# A nanobody against a Rhodospirillales hydrolase

Let's begin with a phenylalanine, an aromatic ring on a helix with valines and acidic side chains nearby. It belongs to our target, a Rhodospirillales metal-dependent hydrolase of the endonuclease/exonuclease/phosphatase family.

Here is the target: MTAPLKVISWNLWHRGGAVVGDLADLVEAERPDLLLMQEAKQPLESLVHFVGGTLHWQPMQRRVYGLAAWSPHDVESPYSVPLPVSPFPLRVPPRLAQLLFLDGIAFANVHLSHGQILNRRQLLAVAHATEGPTVIIGDCNAIGAIRIPDFVEVGPRSATHRLQTRLDRCLVRFLSCSGSRVLARGPSDHHPIEVLIEPKPRTTDRAAGAAPRHRATGSKVSVD

And here is our starting nanobody: QLQLVESGGGLVQAGGSMRLSCAASGTGDIYLAGWHRQAPGKQRELVARITDERIYYDDSVKGRFTISRDNTKNTVYLQMNSLKVEDTAVYYCAAEAFIDDNRSNEAFYWGQGTQVTVSS

This is the structural model for those sequences.
Amino acid sequence: MTAPLKVISWNLWHRGGAVVGDLADLVEAERPDLLLMQEAKQPLESLVHFVGGTLHWQPMQRRVYGLAAWSPHDVESPYSVPLPVSPFPLRVPPRLAQLLFLDGIAFANVHLSHGQILNRRQLLAVAHATEGPTVIIGDCNAIGAIRIPDFVEVGPRSATHRLQTRLDRCLVRFLSCSGSRVLARGPSDHHPIEVLIEPKPRTTDRAAGAAPRHRATGSKVSVD
Amino acid sequence: QLQLVESGGGLVQAGGSMRLSCAASGTGDIYLAGWHRQAPGKQRELVARITDERIYYDDSVKGRFTISRDNTKNTVYLQMNSLKVEDTAVYYCAAEAFIDDNRSNEAFYWGQGTQVTVSS
Repeated sequence: MTAPLKVISWNLWHRGGAVVGDLADLVEAERPDLLLMQEAKQPLESLVHFVGGTLHWQPMQRRVYGLAAWSPHDVESPYSVPLPVSPFPLRVPPRLAQLLFLDGIAFANVHLSHGQILNRRQLLAVAHATEGPTVIIGDCNAIGAIRIPDFVEVGPRSATHRLQTRLDRCLVRFLSCSGSRVLARGPSDHHPIEVLIEPKPRTTDRAAGAAPRHRATGSKVSVD
Repeated sequence: QLQLVESGGGLVQAGGSMRLSCAASGTGDIYLAGWHRQAPGKQRELVARITDERIYYDDSVKGRFTISRDNTKNTVYLQMNSLKVEDTAVYYCAAEAFIDDNRSNEAFYWGQGTQVTVSS
């Protein structure tokens, strides 16, 4: 039996939150297969010097932060998924999701808008950007239940933010989650969340059609 | 700006010991430091890493090498014991530091390297 994939999501809090040392300590303590980060800022690229692996960083337009993904595995460059925008796009910069693939599973790193109608539309856009086994995980800024066709909300049910809200969520399609927890918050205003994803993605229940499982795109931060 | 300067390298016989130092000068508050090495024809690899919370060692040196730091001297050390010919490399200090008083900005630095040669 192959061990579950350990996936950690953490909003780092770009205003003086988690830094490379906190991430290196987290990687050593937890040994995740994927660490997905929101509100990441340069120069997180030095993380690879201290823990090895592969790092991908995607800036968000007109923001001082973006999305980052780290893995001990050789993960190909993420695909960007443009998200539905606020009715005031000149004042509110658009967001994207970071989509990457490991072991035939799509992982979407998300940092969604605060509006509850808008962030649900953004989740739907992510859901439609892939076919087959998918994990959507990140800072959803969601309040209340999330209902997206073909997805089941998994992940921890405890508060994930210092204000006692549960903003950090995980949804899965065609996958099983064998465990989840909220980790110590550290210097961020968010806690990291951890989910254990079973690596055998496709089930015979309500599988998607014969469509291709995913597309690869190519670039990544290298260590020299 | 911070500058890292390694010292303490040289020639040593197998089984011997050596202590490397990495002195930091300039402005900056180091919160993460490490030692890397690069043998001829190979890629630079992490040997040891230290933060306020945790220490990491590569499996090839665990039990033989000890990383430590002295914050009063702004210096990071690597004590290398039971040295093997395979430990021959250029050793580089690396650090991540806060570069302003409010800890809002950080930067990464390499030292210039110091040669360690282990003879049989």

Every structure and outcome here is predicted, and nothing comes from a binding measurement. Numbering runs sequentially along each chain, without an antibody scheme.

That ring is target F50, surrounded by binder L32, L46, R49, A94 and F108. All mutations are in the binder, and each mutant is built on and compared with the current lead.

## 1. L32F + R49K

With L32F + R49K, computed binding goes down. In the lead, both binder residues touch target F50, and R49 forms a salt bridge with target E28. The mutant cannot be placed reliably, so we can't separate the larger ring's effect from the arginine's loss.

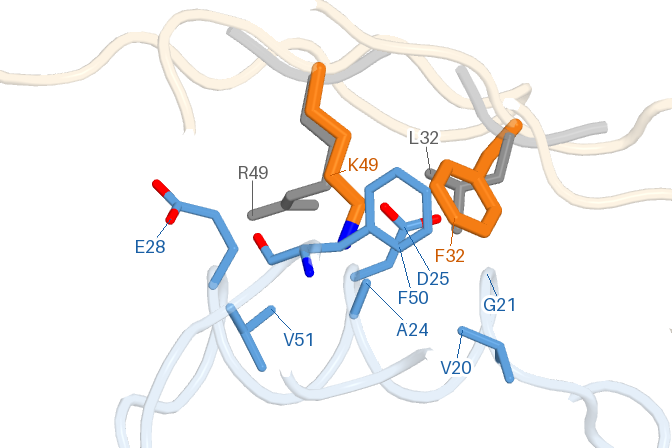
L32F + R49K overlaid on the lead's pose near target V20, E28 and F50, with old side chains gray, new ones orange and target residues blue. Throughout, dashed lines are the polar contacts of just the one model drawn; the text counts only contacts that most of the models share.

## 2. R49Y

R49Y lowers computed binding and leaves the pose uncertain. This CDR2 arginine pairs with target E28 and hydrogen-bonds to the F50 backbone. Tyrosine has no positive charge, which plausibly explains the loss.

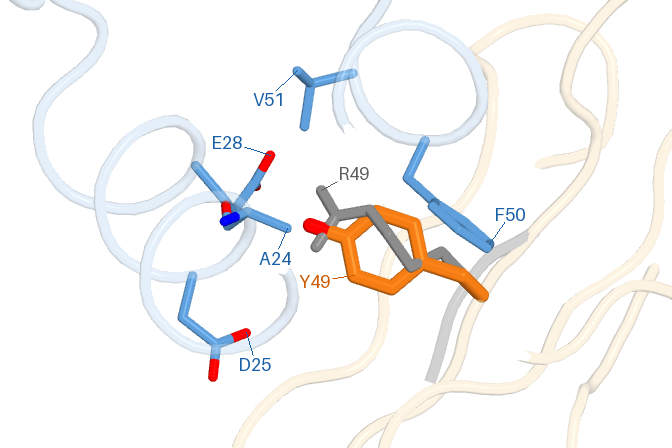
R49Y overlaid on the lead's pose, near target E28 and F50.

## 3. E53K + E106S

E53K + E106S sends computed binding sharply up and becomes the current lead. Binder position 53 only grazes target D25, before and after. In CDR3, serine gives up glutamate's packing against target V19 and P43. Contacts don't explain this gain, but shedding two negative charges may suit an acidic site.

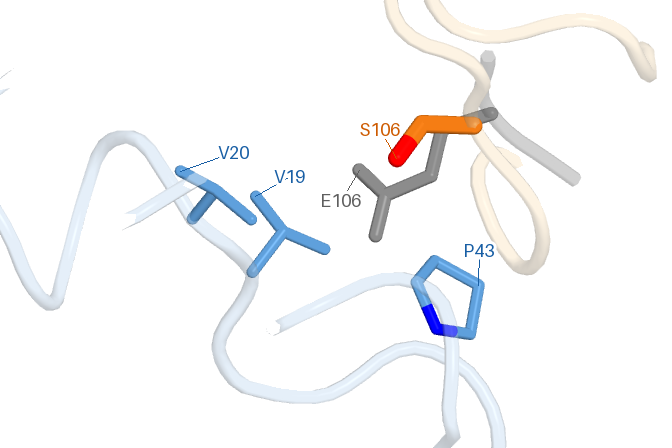
E106S beside target V19, V20 and P43.

## 4. R49L + F98A

For R49L + F98A, computed binding falls steeply. The nanobody sits differently: its L49 lies against target S46, H49 and F50, with no bridge to E28, and its A98 loses the ring's contact with target V19. Either loss could matter.

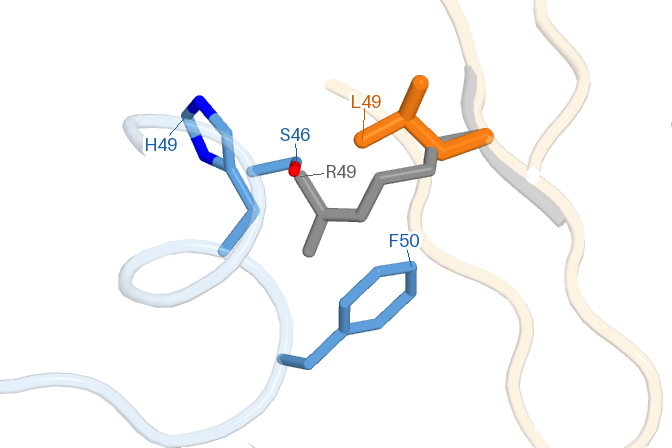
R49L near target S46, H49 and F50, with the old binder overlaid on the new pose.

## 5. K53E

Now K53E restores the original glutamate, and computed binding goes far down. Because binder S106 stays, this isolates position 53. Either side chain merely brushes target D25, so I infer a longer-range charge effect, with lysine attracted to the acidic helix and glutamate repelled.

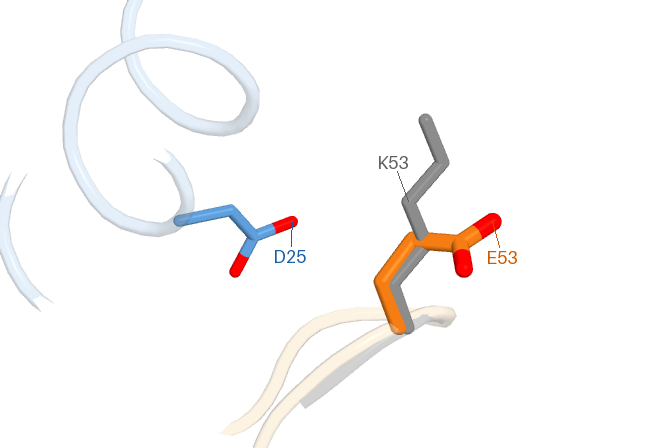
K53E beside target D25.

## 6. A33V

A33V leaves computed binding about level, and we keep alanine. Both side chains only skim target F50, so the two extra methyl groups appear to add little.

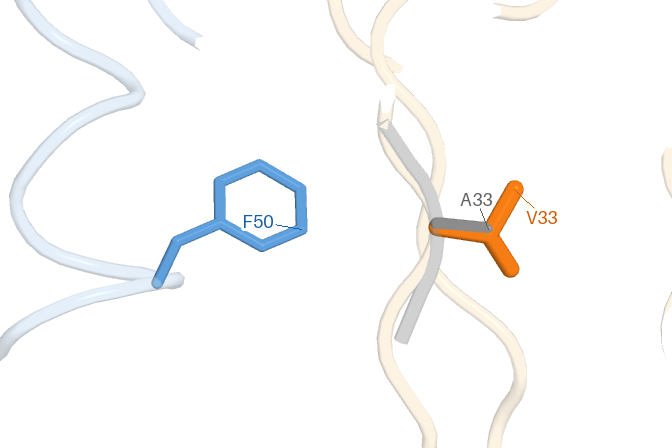
A33V beside target F50.

## 7. D101P + S104K

D101P + S104K raises computed binding, and both mutations carry forward. Binder position 101 has no lasting target contact either way. Binder S104 makes a backbone hydrogen bond to target K41, whereas lysine lightly touches target R15, G16 and K41. These contacts offer no clear explanation. Proline might stiffen CDR3, but neither mutation is tested alone.

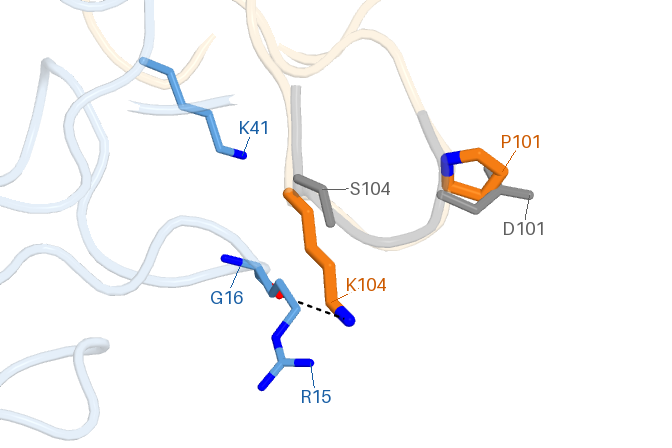
D101P + S104K with target R15, G16 and K41.

## 8. L32Y

With L32Y, computed binding drops a long way. This CDR1 leucine nestles against target V20, G21 and F50, and the mutant has no dependable pose. The space may be too tight for a ring, which would also fit the mutant containing L32F.

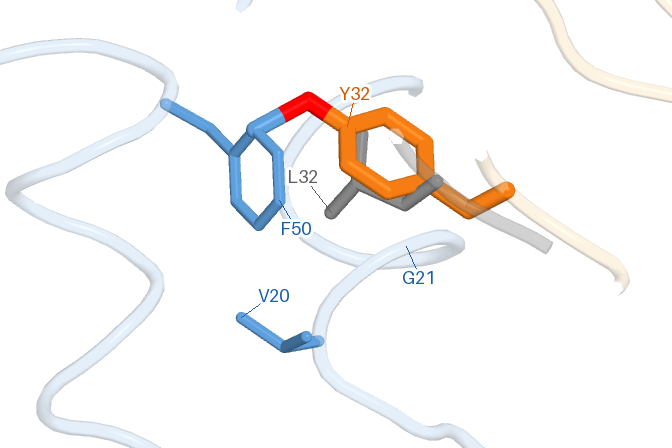
L32Y among target V20, G21 and F50.

## 9. R49G + T51D

R49G + T51D takes computed binding far down, and no trustworthy pose emerges. Glycine removes the side chain that pairs with target E28, while aspartate puts a negative charge where threonine hydrogen-bonds to target D25. Both look unfavorable, though their shares are unknown.

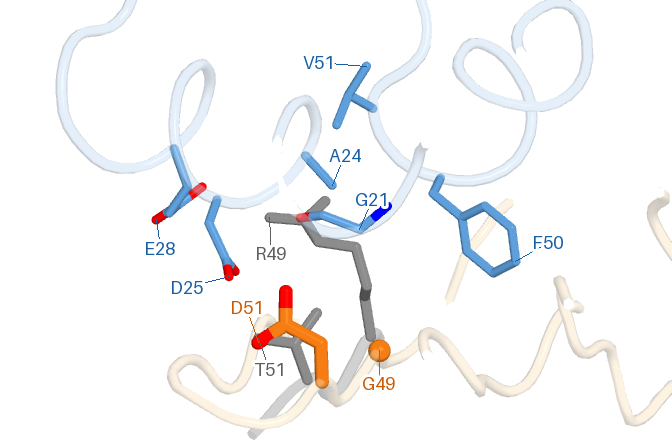
R49G + T51D overlaid on the lead's pose, near target D25, E28 and F50.

## 10. A33I + K104Y

Next is A33I + K104Y, and computed binding falls heavily. Yet the tyrosine rests against target R15 and G16, hydrogen-bonds to R15 and makes a backbone hydrogen bond to K41. Binder I33 still hardly reaches target F50. Extra bulk or lost positive charge might be responsible, since the contacts don't account for the fall.

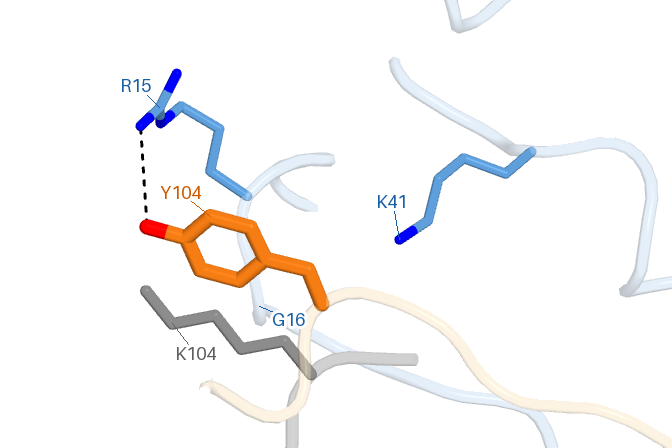
K104Y beside target R15, G16 and K41.

## 11. R54K + A95I

R54K + A95I brings a large drop in computed binding. Binder R54 lies along target D25, E28 and A29, while lysine keeps only D25. Binder position 95 stays at the fringe of target F50. Isoleucine might crowd the base of CDR3, but this pair doesn't isolate a cause.

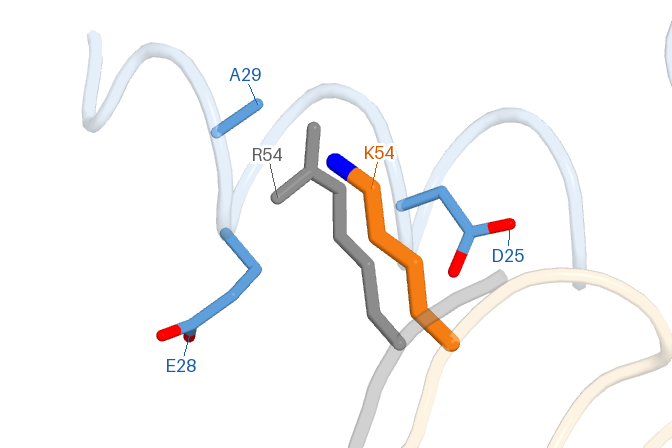
R54K beside target D25, E28 and A29.

## 12. E96M

With E96M, computed binding goes up, giving us a new lead. Glutamate touches target V20 and hydrogen-bonds to S46. Methionine trades that bond for packing across target V20, P43, S46 and F50, and binder Y31 now reaches V20 too. A flexible, nonpolar chain seems to suit this largely hydrophobic patch.

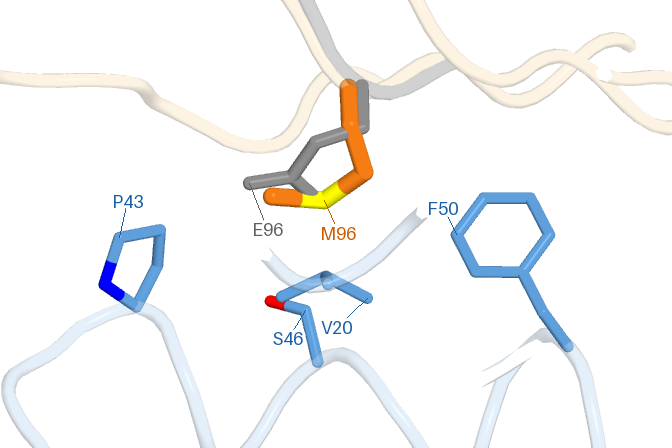
E96M among target V20, P43, S46 and F50.

## 13. Y31I + R54W

Y31I + R54W cuts computed binding sharply. In the lead, binder Y31 covers target V19, V20 and G21, and binder R54 follows the acidic helix. With no reliable pose, we can't tell whether losing one ring or adding another does the damage.

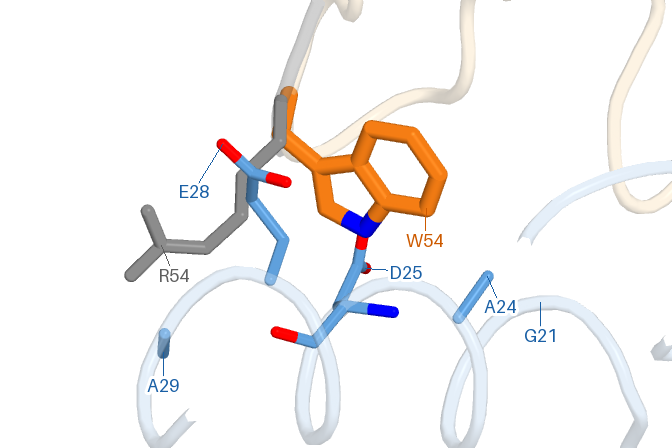
R54W overlaid on the lead's pose, near target D25, E28 and A29.

## 14. Y31K

For Y31K, computed binding goes far down. Lysine gains a salt bridge to target D22 and keeps V19, but lets go of V20 and G21. Binder M96 also loses target S46. The ring's broad coverage appears to be worth more than the new charge pair.

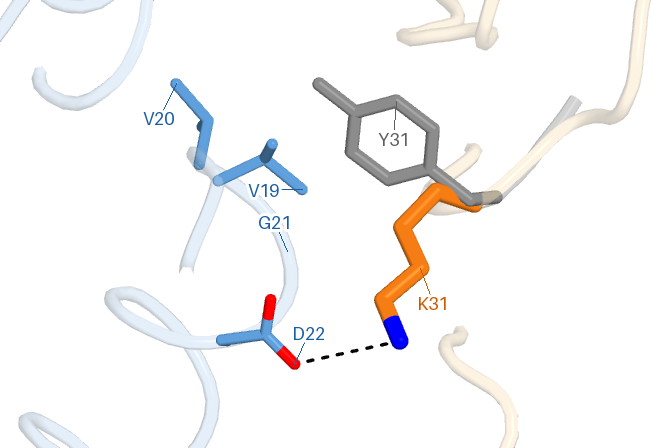
Y31K with target V19, V20, G21 and D22.

## 15. M96Y

M96Y lowers computed binding greatly and leaves the binder's placement unresolved. Methionine can bend among target V20, P43, S46 and F50, where a rigid tyrosine probably fits poorly.

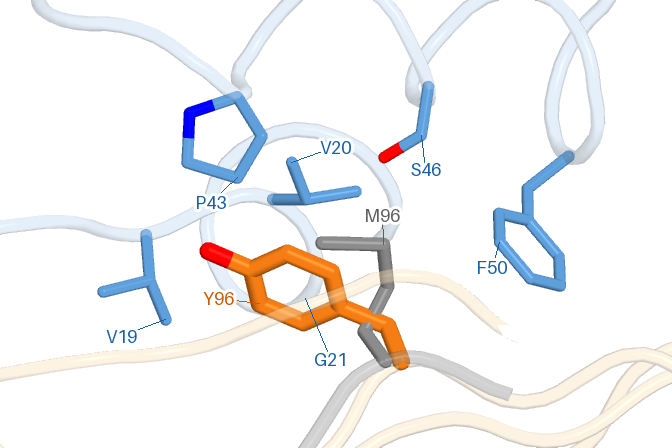
M96Y among target V20, P43, S46 and F50.

## 16. R54N

With R54N, computed binding is essentially unchanged, and the current lead stays. Asparagine replaces arginine's packing along target D25, E28 and A29 with a hydrogen bond to D25. Neither length nor charge seems essential here, which casts suspicion on A95I in mutant 11 without proving its role.

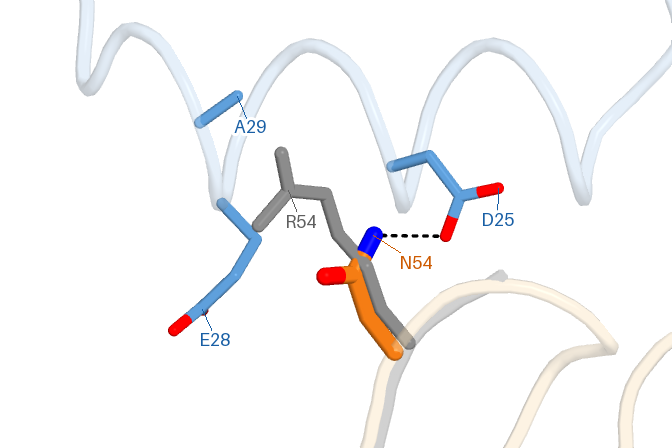
R54N beside target D25, E28 and A29.

## What this target wants

Our best design is mutant 12, carrying E53K + E96M + D101P + S104K + E106S, with computed binding far above the start.

Here is its sequence: QLQLVESGGGLVQAGGSMRLSCAASGTGDIYLAGWHRQAPGKQRELVARITDKRIYYDDSVKGRFTISRDNTKNTVYLQMNSLKVEDTAVYYCAAMAFIDPNRKNSAFYWGQGTQVTVSS

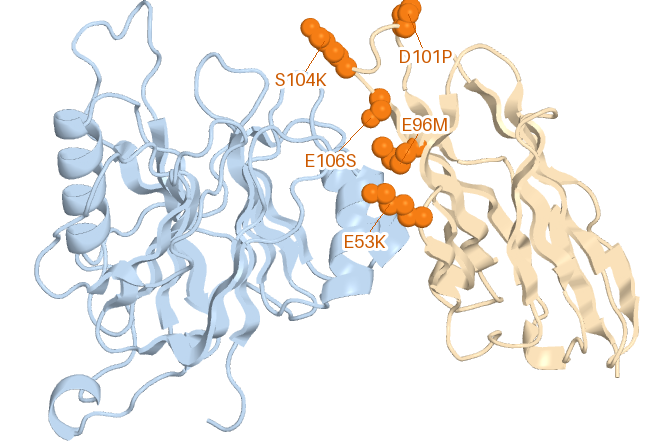
The final complex, with the target pale blue, the binder pale orange and side chains that differ from the start as orange spheres.

So what do the predictions favor? Over target V19, V20 and F50, they favor well-fitted packing from the binder: tyrosine at 31, leucine at 32 and flexible methionine at 96. Binder H36, L46, A94, F108 and W110 line target H49 and F50, but are never varied.

Facing target D25 and E28, they favor binder arginine at 49 and lysine over glutamate at 53. Threonine at 51 supplies a hydrogen bond, and 54 accepts arginine or asparagine. Binder P101 and K104 are supported only as a pair.

The predictions argue against acidic residues near that acidic helix, replacing binder R49, tyrosine at 32 or 96, and trading the ring at 31 for a salt bridge.